How does a small protein hold on to a surface that is greasy in one spot and strongly charged in the next? That is the problem this site poses. The target is bis(5'-adenosyl)-triphosphatase from Aspergillus, and the binder is a minibinder of 86 residues. All the shapes and effects I describe come from a structure prediction model and its scoring of the interface, and no experiment has confirmed any of them.

The target sequence: MSAAVKGAQIYFGPFLVTSQVFHITPLSFALVNLKPILPGHVLVSPRRRVPRVADLTAAETADLFLTVQRVGRMVERVYGASSLNIAVQDGPEAGQSVAHVHTHIIPRKRADLDLSLIPL

On the target, Phe22, Val32, Met74 and Val78 offer greasy surface. Around them sit the positive charges of Arg70, Arg73, Arg77 and Lys109, with Glu76 as a lone acid. Ser19 and Val21 also expose backbone that can pair with a partner.

The starting binder: EDYEYEVEEVDYDDIKKDDNSGDYELLGQDKIDKLMEIIRDILLKLRVDFEDDEGLFVFQSKKDKNRFIVVDDKNKKIYKIKVKKK

Computed backbone of the complex, before any changes:
């Protein structure tokens, strides 16, 4: 069976998310959030199903955050935001519900949410 | 064939002046694949102004499904596109 079949599907944890992906790099992918907290809330994950930040290779770490930088710049610009939340819940006790590293990118504007509500 | 379109090129640094946050959503691959024949045709006709490398991000208006923003991040070009059915 060919490598082309393997490259057609992208998983986030156990979930097939190919339909949500809008950007792919050699070691990472970015996907739209089905339930965004604010307009432009997206995720960036390594292509390898790796549960913790500490388990990323150096190459994966670099690719991941360069992807975050690029995607973050793009959504900040298009959504007219002045700031971004960039956040990782690294491990179950930090609120990680899917055991696959993922970085939240959330464009922020003045008064878009109550400051007492940072919902991840 | 049965569609006309209007394209406005927006300066990459000027897009922030428009409030797109309540109106436009970024499209995942599935939605892009379904729309891609029309959008691809438009993008090919604009080819002189952008690279063909990956780096395109496509947004669709929630208020008007015939309106799109396409970001060519590598070339720092942004296009607002409206598709009209003849």
């Amino acid at each position: 069976m060919s490598a082309a079949v393997k490259g057609a599907q992208i998983y986030f944890g156990p979930f097939l998310v190919t339909s949500q992906v809008f950007h792919i790099t050699p070691l990472s992918f970015a996907l739209v959030n089905l339930k965004p907290i604010l307009p432009g809330h997206v995720l960036v994950s390594p292509r390898r199903r790796v549960p913790r930040v500490a388990d990323l290779t150096a190459a994966e770490t670099a690719d991941l955050f360069l992807t975050v930088q690029r995607v973050g710049r793009m959504v900040e610009r298009v959504y007219g935001a002045s700031s971004l939340n960039i956040a990782v819940q690294d491990g179950p006790e930090a609120g990680q519900s899917v055991a696959h590293v993922h970085t939240h990118i959330i464009p922020r504007k003045r008064a878009d949410l109550d400051l007492s509500l940072i919902p991840l | 064939e049965d569609y006309e379109y209007e394209v406005e090129e927006v300066d990459y640094d000027d897009i922030k002046k428009d409030d797109n946050s309540g109106d436009y959503e970024l499209l995942g691959q599935d939605k892009i694949d379904k729309l891609m024949e029309i959008i691809r045709d438009i993008l090919l006709k604009l080819r002189v102004d952008f690279e063909d490398d990956e780096g395109l991000f496509v947004f669709q208006s929630k208020k008007d499904k015939n309106r799109f923003i396409v970001v060519d991040d590598k070339n720092k070009k942004i296009y607002k596109i409206k598709v009209k059915k003849k």

In the starting model, binder residues Leu26, Phe57, Phe59 and Val71 cover the greasy patch. Binder Asp13, Asp19 and Asp73 pair with the target's basic residues, and Lys16 pairs with Glu76. The backbones of binder Gln29 and Asp30 bond to the target's backbone at Ser19, with Gln29 also reaching Val21. This is our first current lead.

We begin in a binder loop with S21M. Ser21 touches the target's Pro39 and Tyr79 and hydrogen-bonds to Lys109. The variant is predicted to bind more weakly, so the start remains the current lead. Met21 leans on the target's Val78 instead, and the Lys109 bond is gone, as is the neighboring salt bridge from binder Asp19 to that lysine. Probably the greasy methionine cannot replace the polar contacts lost here.

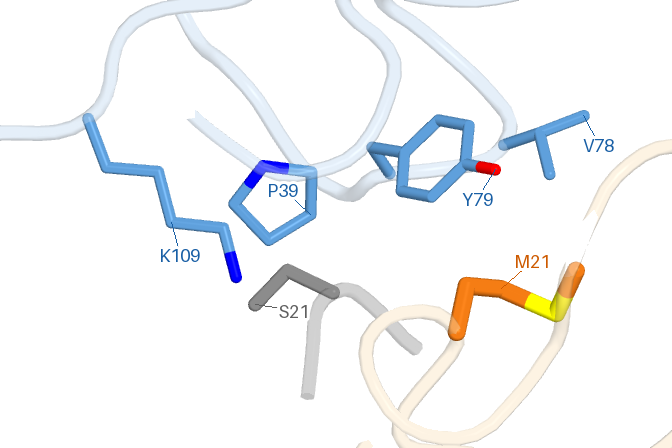
S21M, with the old side chain in gray, the new one in orange, and the target's Pro39, Val78, Tyr79 and Lys109 in blue. The close-ups each come from a single predicted structure, whose polar contacts are dashed; the discussion ignores those that don't recur across predictions.

Next comes I15V, in the binder's first helix, where Ile15 rests on the target's Arg77. This variant is computed to be neither favorable nor unfavorable, and the current lead stays. Val15 keeps the contact with Arg77. The two side chains are both greasy and differ little in size, which likely explains the tie.

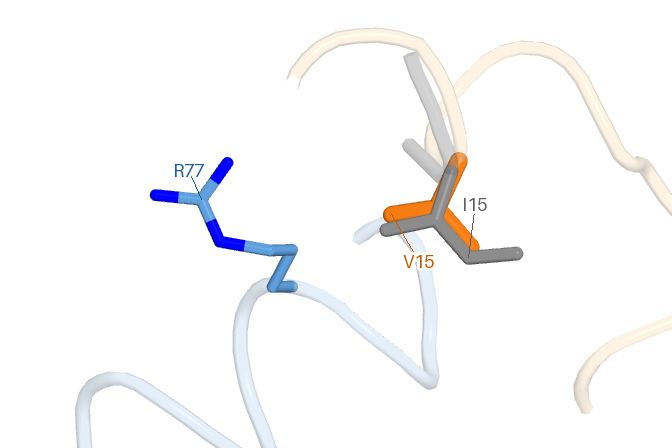
I15V beside the target's Arg77.

Now D30E, at the second helix. Asp30 bonds backbone to backbone with the target's Ser19, and its side chain lies against the same residue. The variant is a better predicted binder and becomes the current lead. Glu30 keeps both contacts. Elsewhere, binder Glu54 gains a salt bridge with the target's Arg70, while Asp19 loses one with Lys109. One charge pair is traded for another, so the contacts alone don't explain the gain.

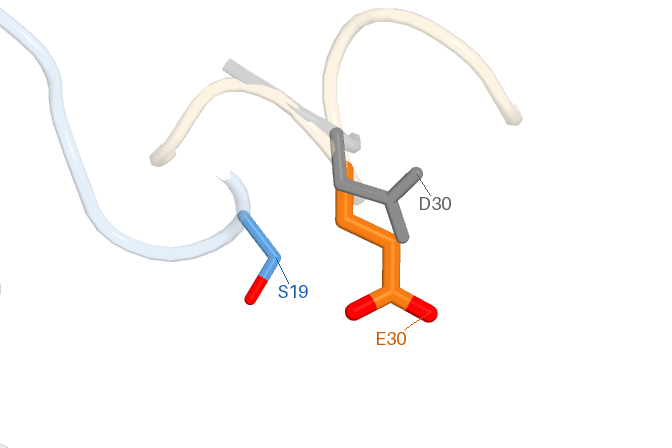
D30E beside the target's Ser19.

The same helix carries I32V. Ile32 only grazes the target's Met1. The predicted binding hardly moves, and the current lead is kept. Val32 makes no lasting contact, and Glu54 lets go of Arg70. Presumably a side chain this far out on the margin has little to give or lose.

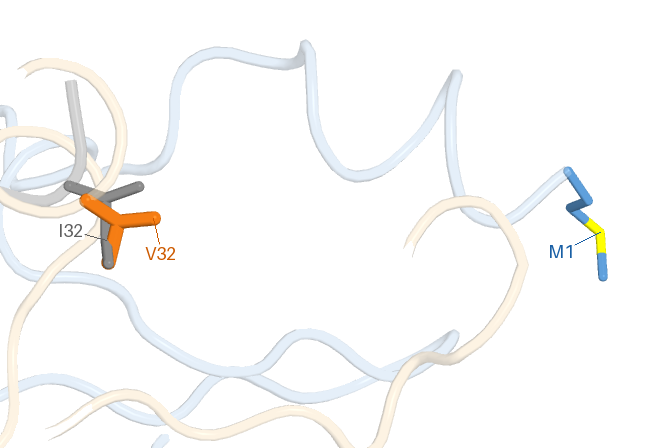
I32V near the target's Met1.

The next variant combines K16N, R47Q and E54W. In the current lead, Lys16 lies along the target's Arg77, Arg47 hydrogen-bonds to the backbone of Met1, and Glu54 pairs with Arg70. Together the mutations make a poorer predicted binder, and the lead is unchanged. Asn16 and Gln47 hold nothing. Trp54 spreads over the target's Ala4, Val21, Phe22, His23 and Ile24, and its backbone bonds to His23. That broad new contact does not make up for the rest, perhaps because polar and charged partners are lost, though we can't say which mutation matters most.

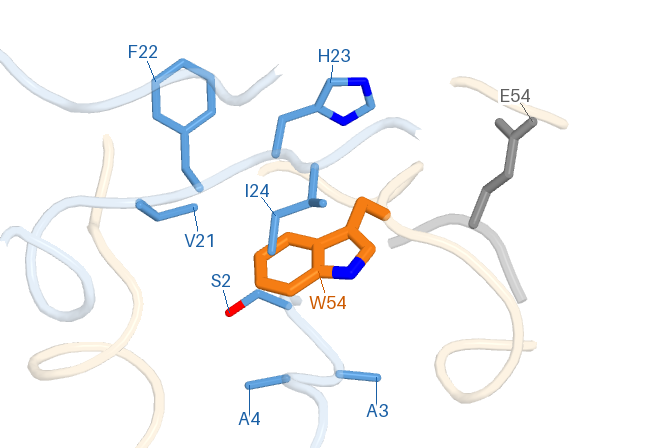
E54W among the target's Ser2, Ala3, Ala4, Val21, Phe22, His23 and Ile24.

Here is another triple: I15L, S21I and I39L. Ile15 sits on the target's Arg77, Ser21 touches Tyr79 and bonds to Lys109, and Ile39, in the second helix, touches nothing on the target. This variant is predicted to bind more tightly, and it takes over as the current lead. The binder shifts on the surface. Leu15 now meets the target's Val78, as does binder Tyr12, while Ile21 gives up Lys109 but stays on Tyr79, which Met21 did not. Added greasy contact may be what pays, but the three mutations are not separated.

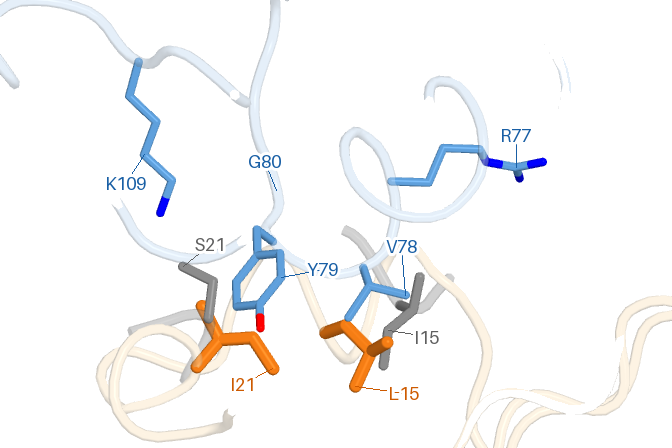
S21I and I15L with the target's Arg77, Val78, Tyr79, Gly80 and Lys109.

Consider E25N, L26F and L56F, all in the binder's strands. Glu25 skims the target's Tyr79, Leu26 is set against Phe22 and Val32, and Leu56 brushes Phe22. The combination is computed to be strongly unfavorable, so the lead stands. The model no longer places the binder reliably, which leaves no new contacts to interpret. Two bulkier phenylalanines may be hard to fit, but that is only a guess.

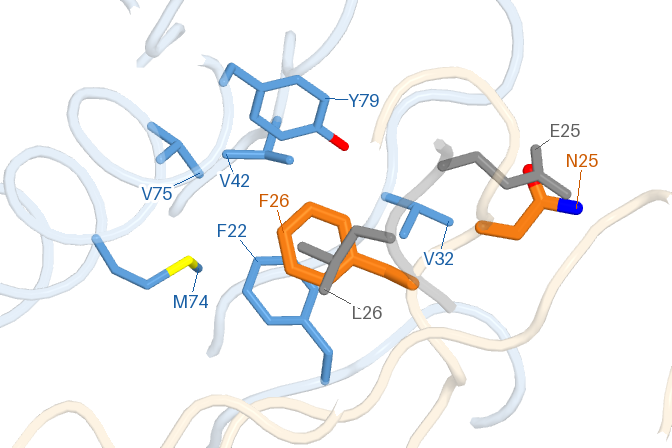
L26F and E25N with the target's Phe22, Val32, Val42, Met74, Val75 and Tyr79.

G28V stands alone. Gly28, in a binder loop, comes lightly against the target's Ser19, Gln20, Val21 and Val32. The variant is predicted to bind far more weakly, and we keep the current lead. Val28 presses on all four residues, yet the pose moves, and the backbone bonds from binder Tyr24 to Tyr79 and from Gln29 to Ser19 disappear. The likely reason is size: there seems to be too little room for valine's bulk.

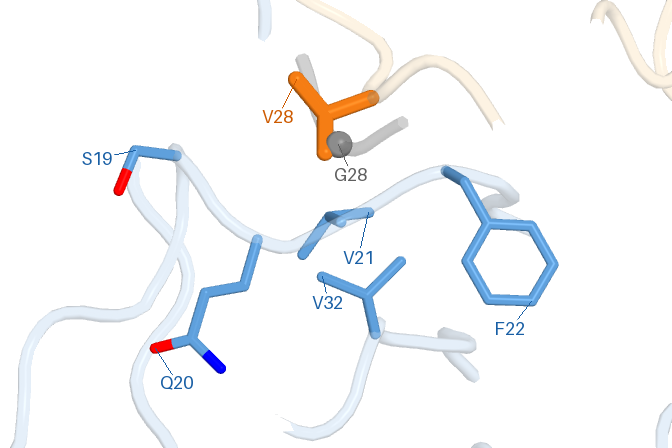
G28V against the target's Ser19, Gln20, Val21, Phe22 and Val32.

F57Y tests the greasy center. Phe57, in the third strand, covers the target's Phe22, His23 and Met74. In the prediction this variant comes out level with the current lead, which therefore stays. Tyr57 keeps all three contacts and adds a hydrogen bond to His23. The aromatic ring is preserved, which probably accounts for the even result, and the extra bond brings no visible gain.

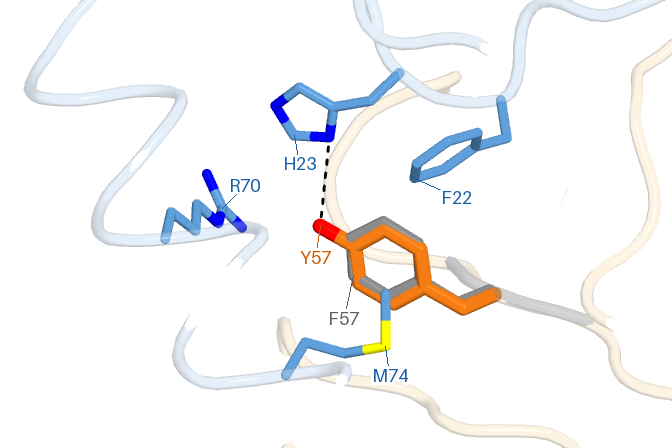
F57Y with the target's Phe22, His23, Arg70 and Met74.

We return to position 28 with G28S, joined by D33Y in the second helix and K76D in the last strand. Gly28 has its light contacts, while Asp33 and Lys76 touch nothing steadily. The trio is a better predicted binder and becomes the current lead. Ser28 hydrogen-bonds to the backbone of the target's Ser19 and rests on Gln20, Asp76 forms a salt bridge with Arg77, and Tyr33 stays free of the target. The pose shifts too: binder Tyr12 now reaches Gly80 and Ala81, bonding to the backbone of Ala81, while Gln29 and Glu30 lose their backbone bonds to Ser19. An acid facing an arginine is a plausible source of the gain, but the variant doesn't isolate it.

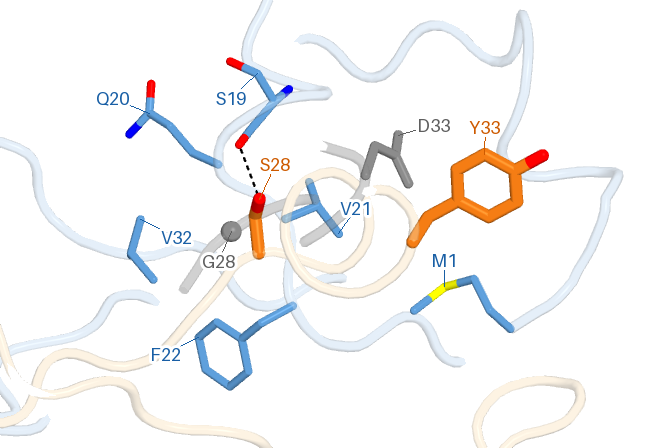
G28S and D33Y with the target's Met1, Ser19, Gln20, Val21, Phe22 and Val32.

Take I21Y, Y24L and D53Y together. Ile21 sits on the target's Tyr79, Tyr24 bonds to Tyr79 through its backbone, and Asp53 skirts His23 and Ile24. The result is a poorer predicted binder, and the lead does not change. Tyr21 loses its hold, and Tyr53 merely grazes Met1. Leu24 keeps its bond, as expected when the backbone makes it. The loss of Ile21's greasy contact may contribute.

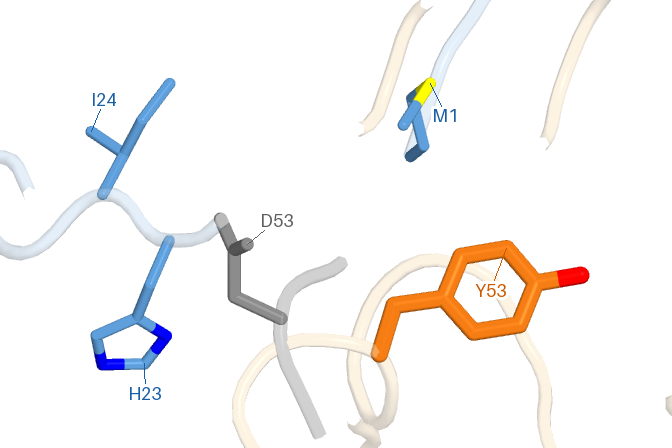
D53Y near the target's Met1, His23 and Ile24.

Another set is Y12F, I21S and S28G. Tyr12 touches the target's Arg77, Gly80 and Ala81 and bonds to the backbone of Ala81. Ile21 rests on Tyr79, and Ser28 bonds to the backbone of Ser19. The set is computed to be unfavorable, and we stay with the current lead. Phe12 keeps only Arg77, and Gly28 drops the bond to Ser19. Ser21, by contrast, gains bonds to Lys109 and to the backbone of Tyr79. Phenylalanine has no hydroxyl to bond with, which may be part of the cost.

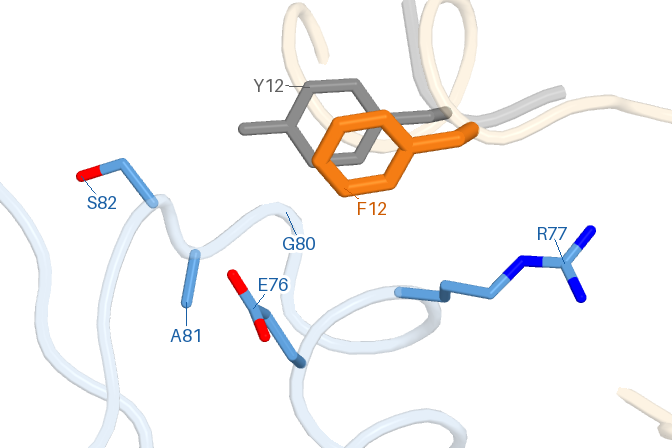
Y12F with the target's Glu76, Arg77, Gly80, Ala81 and Ser82.

What about L15R, E54D and I69M? Leu15 and Ile69 both contact the target's Val78, and Glu54 hovers near Arg70. This variant is a much poorer predicted binder, leaving the lead in place. Asp54 does form a salt bridge with Arg70 and touches His23, but Arg15 moves to Gly80, Met69 only skims Val78, and Tyr12 loses Gly80 and Ala81. A positive charge suits neither a greasy contact nor a surface already rich in arginine, so Arg15 is a reasonable suspect.

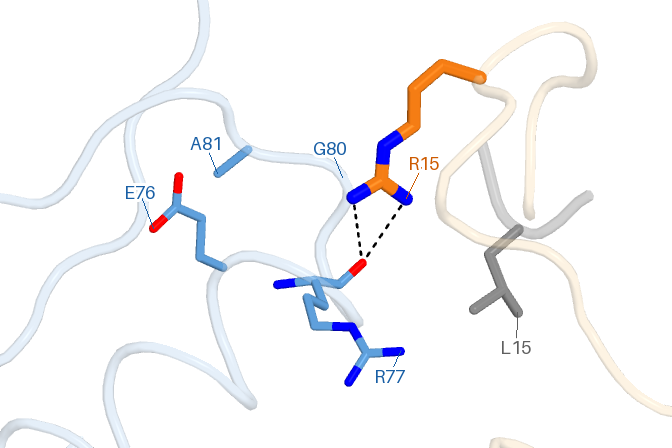
L15R, with the old binder laid onto the new pose, and the target's Glu76, Arg77, Gly80 and Ala81.

E25R, D53E and F57H come next. Glu25 skims the target's Tyr79, Asp53 skirts His23 and Ile24, and Phe57 covers Phe22, His23 and Met74. Predicted binding falls sharply, and the current lead holds. Arg25 and Glu53 find no partner, and His57 keeps Phe22 and Met74 but not His23. Tyr12 also leaves Gly80 and Ala81. Histidine is more polar than phenylalanine, a likely drawback on greasy surface.

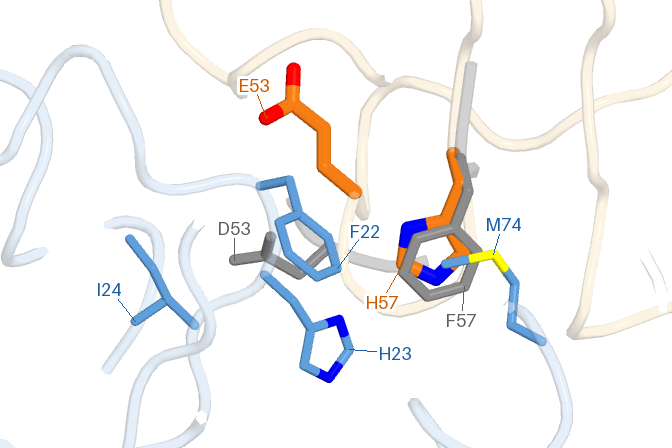
F57H and D53E with the target's Phe22, His23, Ile24 and Met74.

L26F reappears, now with F50Y and D52E. Leu26 nestles against the target's Phe22, Val32 and Met74, while Phe50 and Asp52 just reach Met1. The variant is predicted to bind far more weakly, and the lead remains. Phe26 gains Val42 and Val75 but leaves Val32, and both loop residues lose Met1. Farther away, Tyr12 leaves Gly80 and Ala81, and Ile69 leaves Val78. The larger ring may not fit without disturbing its surroundings.

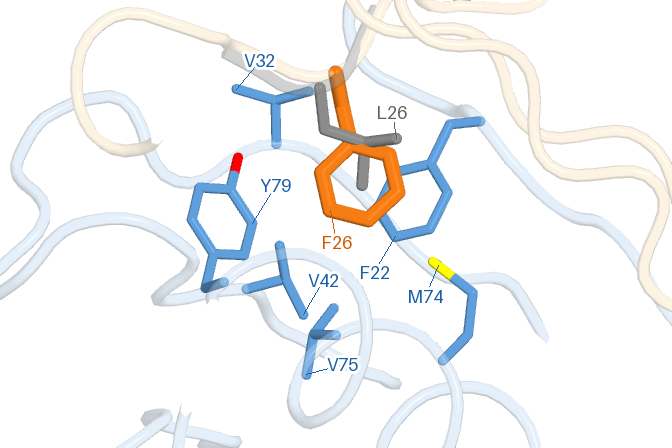
L26F with the target's Phe22, Val32, Val42, Met74, Val75 and Tyr79.

Then K16R, E51K and E54A. Lys16 lightly meets the target's Gly80, Glu51 grazes Met1, and Glu54 lies near Arg70. The outcome is computed to be unfavorable, so nothing is carried forward. Arg16 rests more fully on Gly80, Lys51 touches nothing, and Ala54 stays close to Arg70 without a charge. Removing two acids from a binder that faces so many basic residues is a plausible cause.

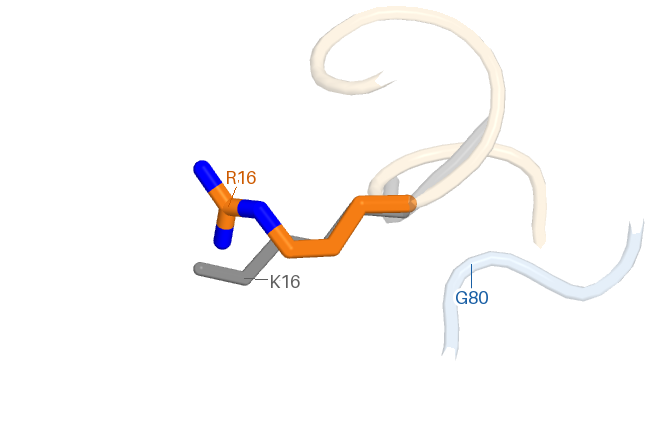
K16R beside the target's Gly80.

Q29E, F50Y and V71I form the next variant. Gln29 covers the target's Met1 and Phe22 and pairs with Val21 through its backbone, Phe50 grazes Met1, and Val71 sits on Met74. It is a far poorer predicted binder, and the current lead survives. Glu29 keeps the backbone pairing but now lies against Phe22, His23 and Ile24. Ile71 adds Val78, Tyr50 has no partner, and Tyr12 loses Gly80 and Ala81. A charged glutamate against greasy side chains may be costly.

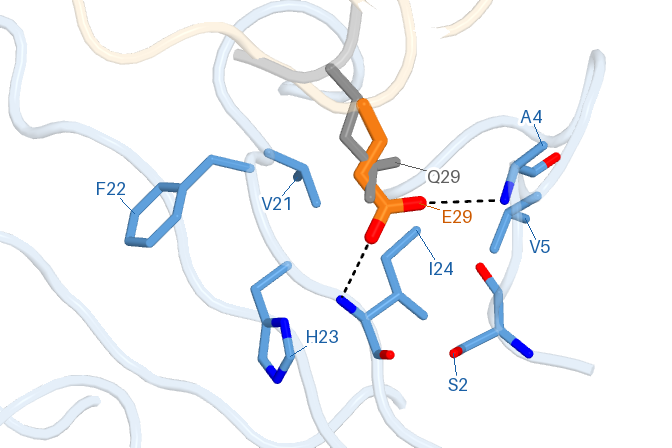
Q29E with the target's Ser2, Ala4, Val5, Val21, Phe22, His23 and Ile24.

Now E25M, E30Q and F57L. Glu25 skims the target's Tyr79, Glu30 rests on Ser19, and Phe57 covers Phe22, His23 and Met74. This variant is predicted to bind more weakly, and the lead is retained. Met25 changes little. Gln30 bonds to the backbone of Ala4 and touches Thr18. Leu57 loses His23, while binder Phe59 comes away from Met74 and Ile69 from Val78. Leucine lacks an aromatic ring, which may matter at position 57.

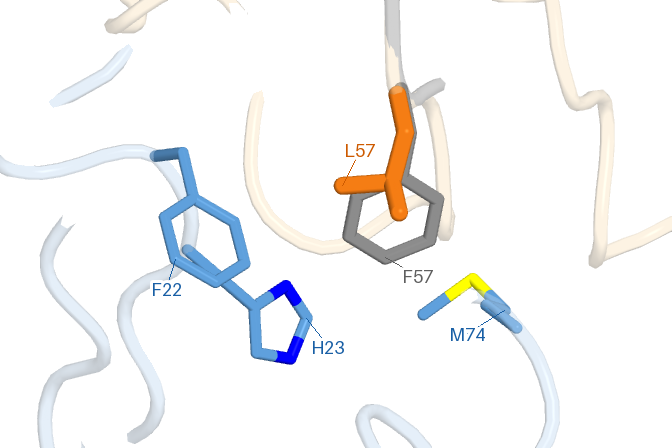
F57L with the target's Phe22, His23 and Met74.

That closes the series. The best design overall is the variant that brought in G28S, D33Y and K76D, on top of D30E, I15L, S21I and I39L. It is predicted to bind far more tightly than the start.

The final binder: EDYEYEVEEVDYDDLKKDDNIGDYELLSQEKIYKLMEILRDILLKLRVDFEDDEGLFVFQSKKDKNRFIVVDDKNDKIYKIKVKKK

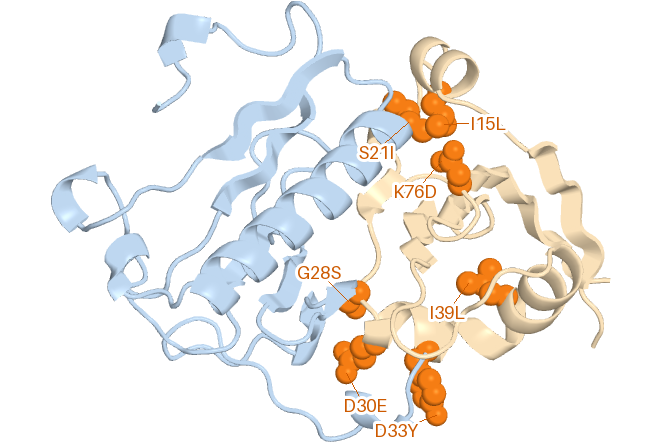
The whole final complex, with the target in pale blue, the binder in pale orange, and the side chains that differ from the start as orange spheres.

So what does this target want from a binder? The predictions favor a greasy core made by binder residues 26, 57, 59, 69 and 71, set against the target's Phe22, Met74 and Val78. At 57 an aromatic ring looks best: tyrosine equals phenylalanine, while histidine and leucine appear only in losing combinations. At 26 leucine is the safer choice, since both combinations with phenylalanine fare far worse.

Position 15 favors a medium-sized greasy side chain, and arginine there is best avoided. Position 21 seems to suit isoleucine on the target's Tyr79. Methionine alone is worse, and the tyrosine and serine results come from mixed variants. Position 28 needs something small: valine is clearly harmful, and serine belongs to a winning set. Position 30 favors glutamate over aspartate.

Around the edge, acids suit the target's arginines, with binder Asp73 facing Arg70 and Asp76 facing Arg77. Tyr12 is worth keeping for its reach to Ala81, and Gln29 for its place beside Phe22, though neither has been tested alone. Above all, the predictions advise against adding bulk at tight spots or positive charge near the arginines, and against counting new contacts as proof of a better fit.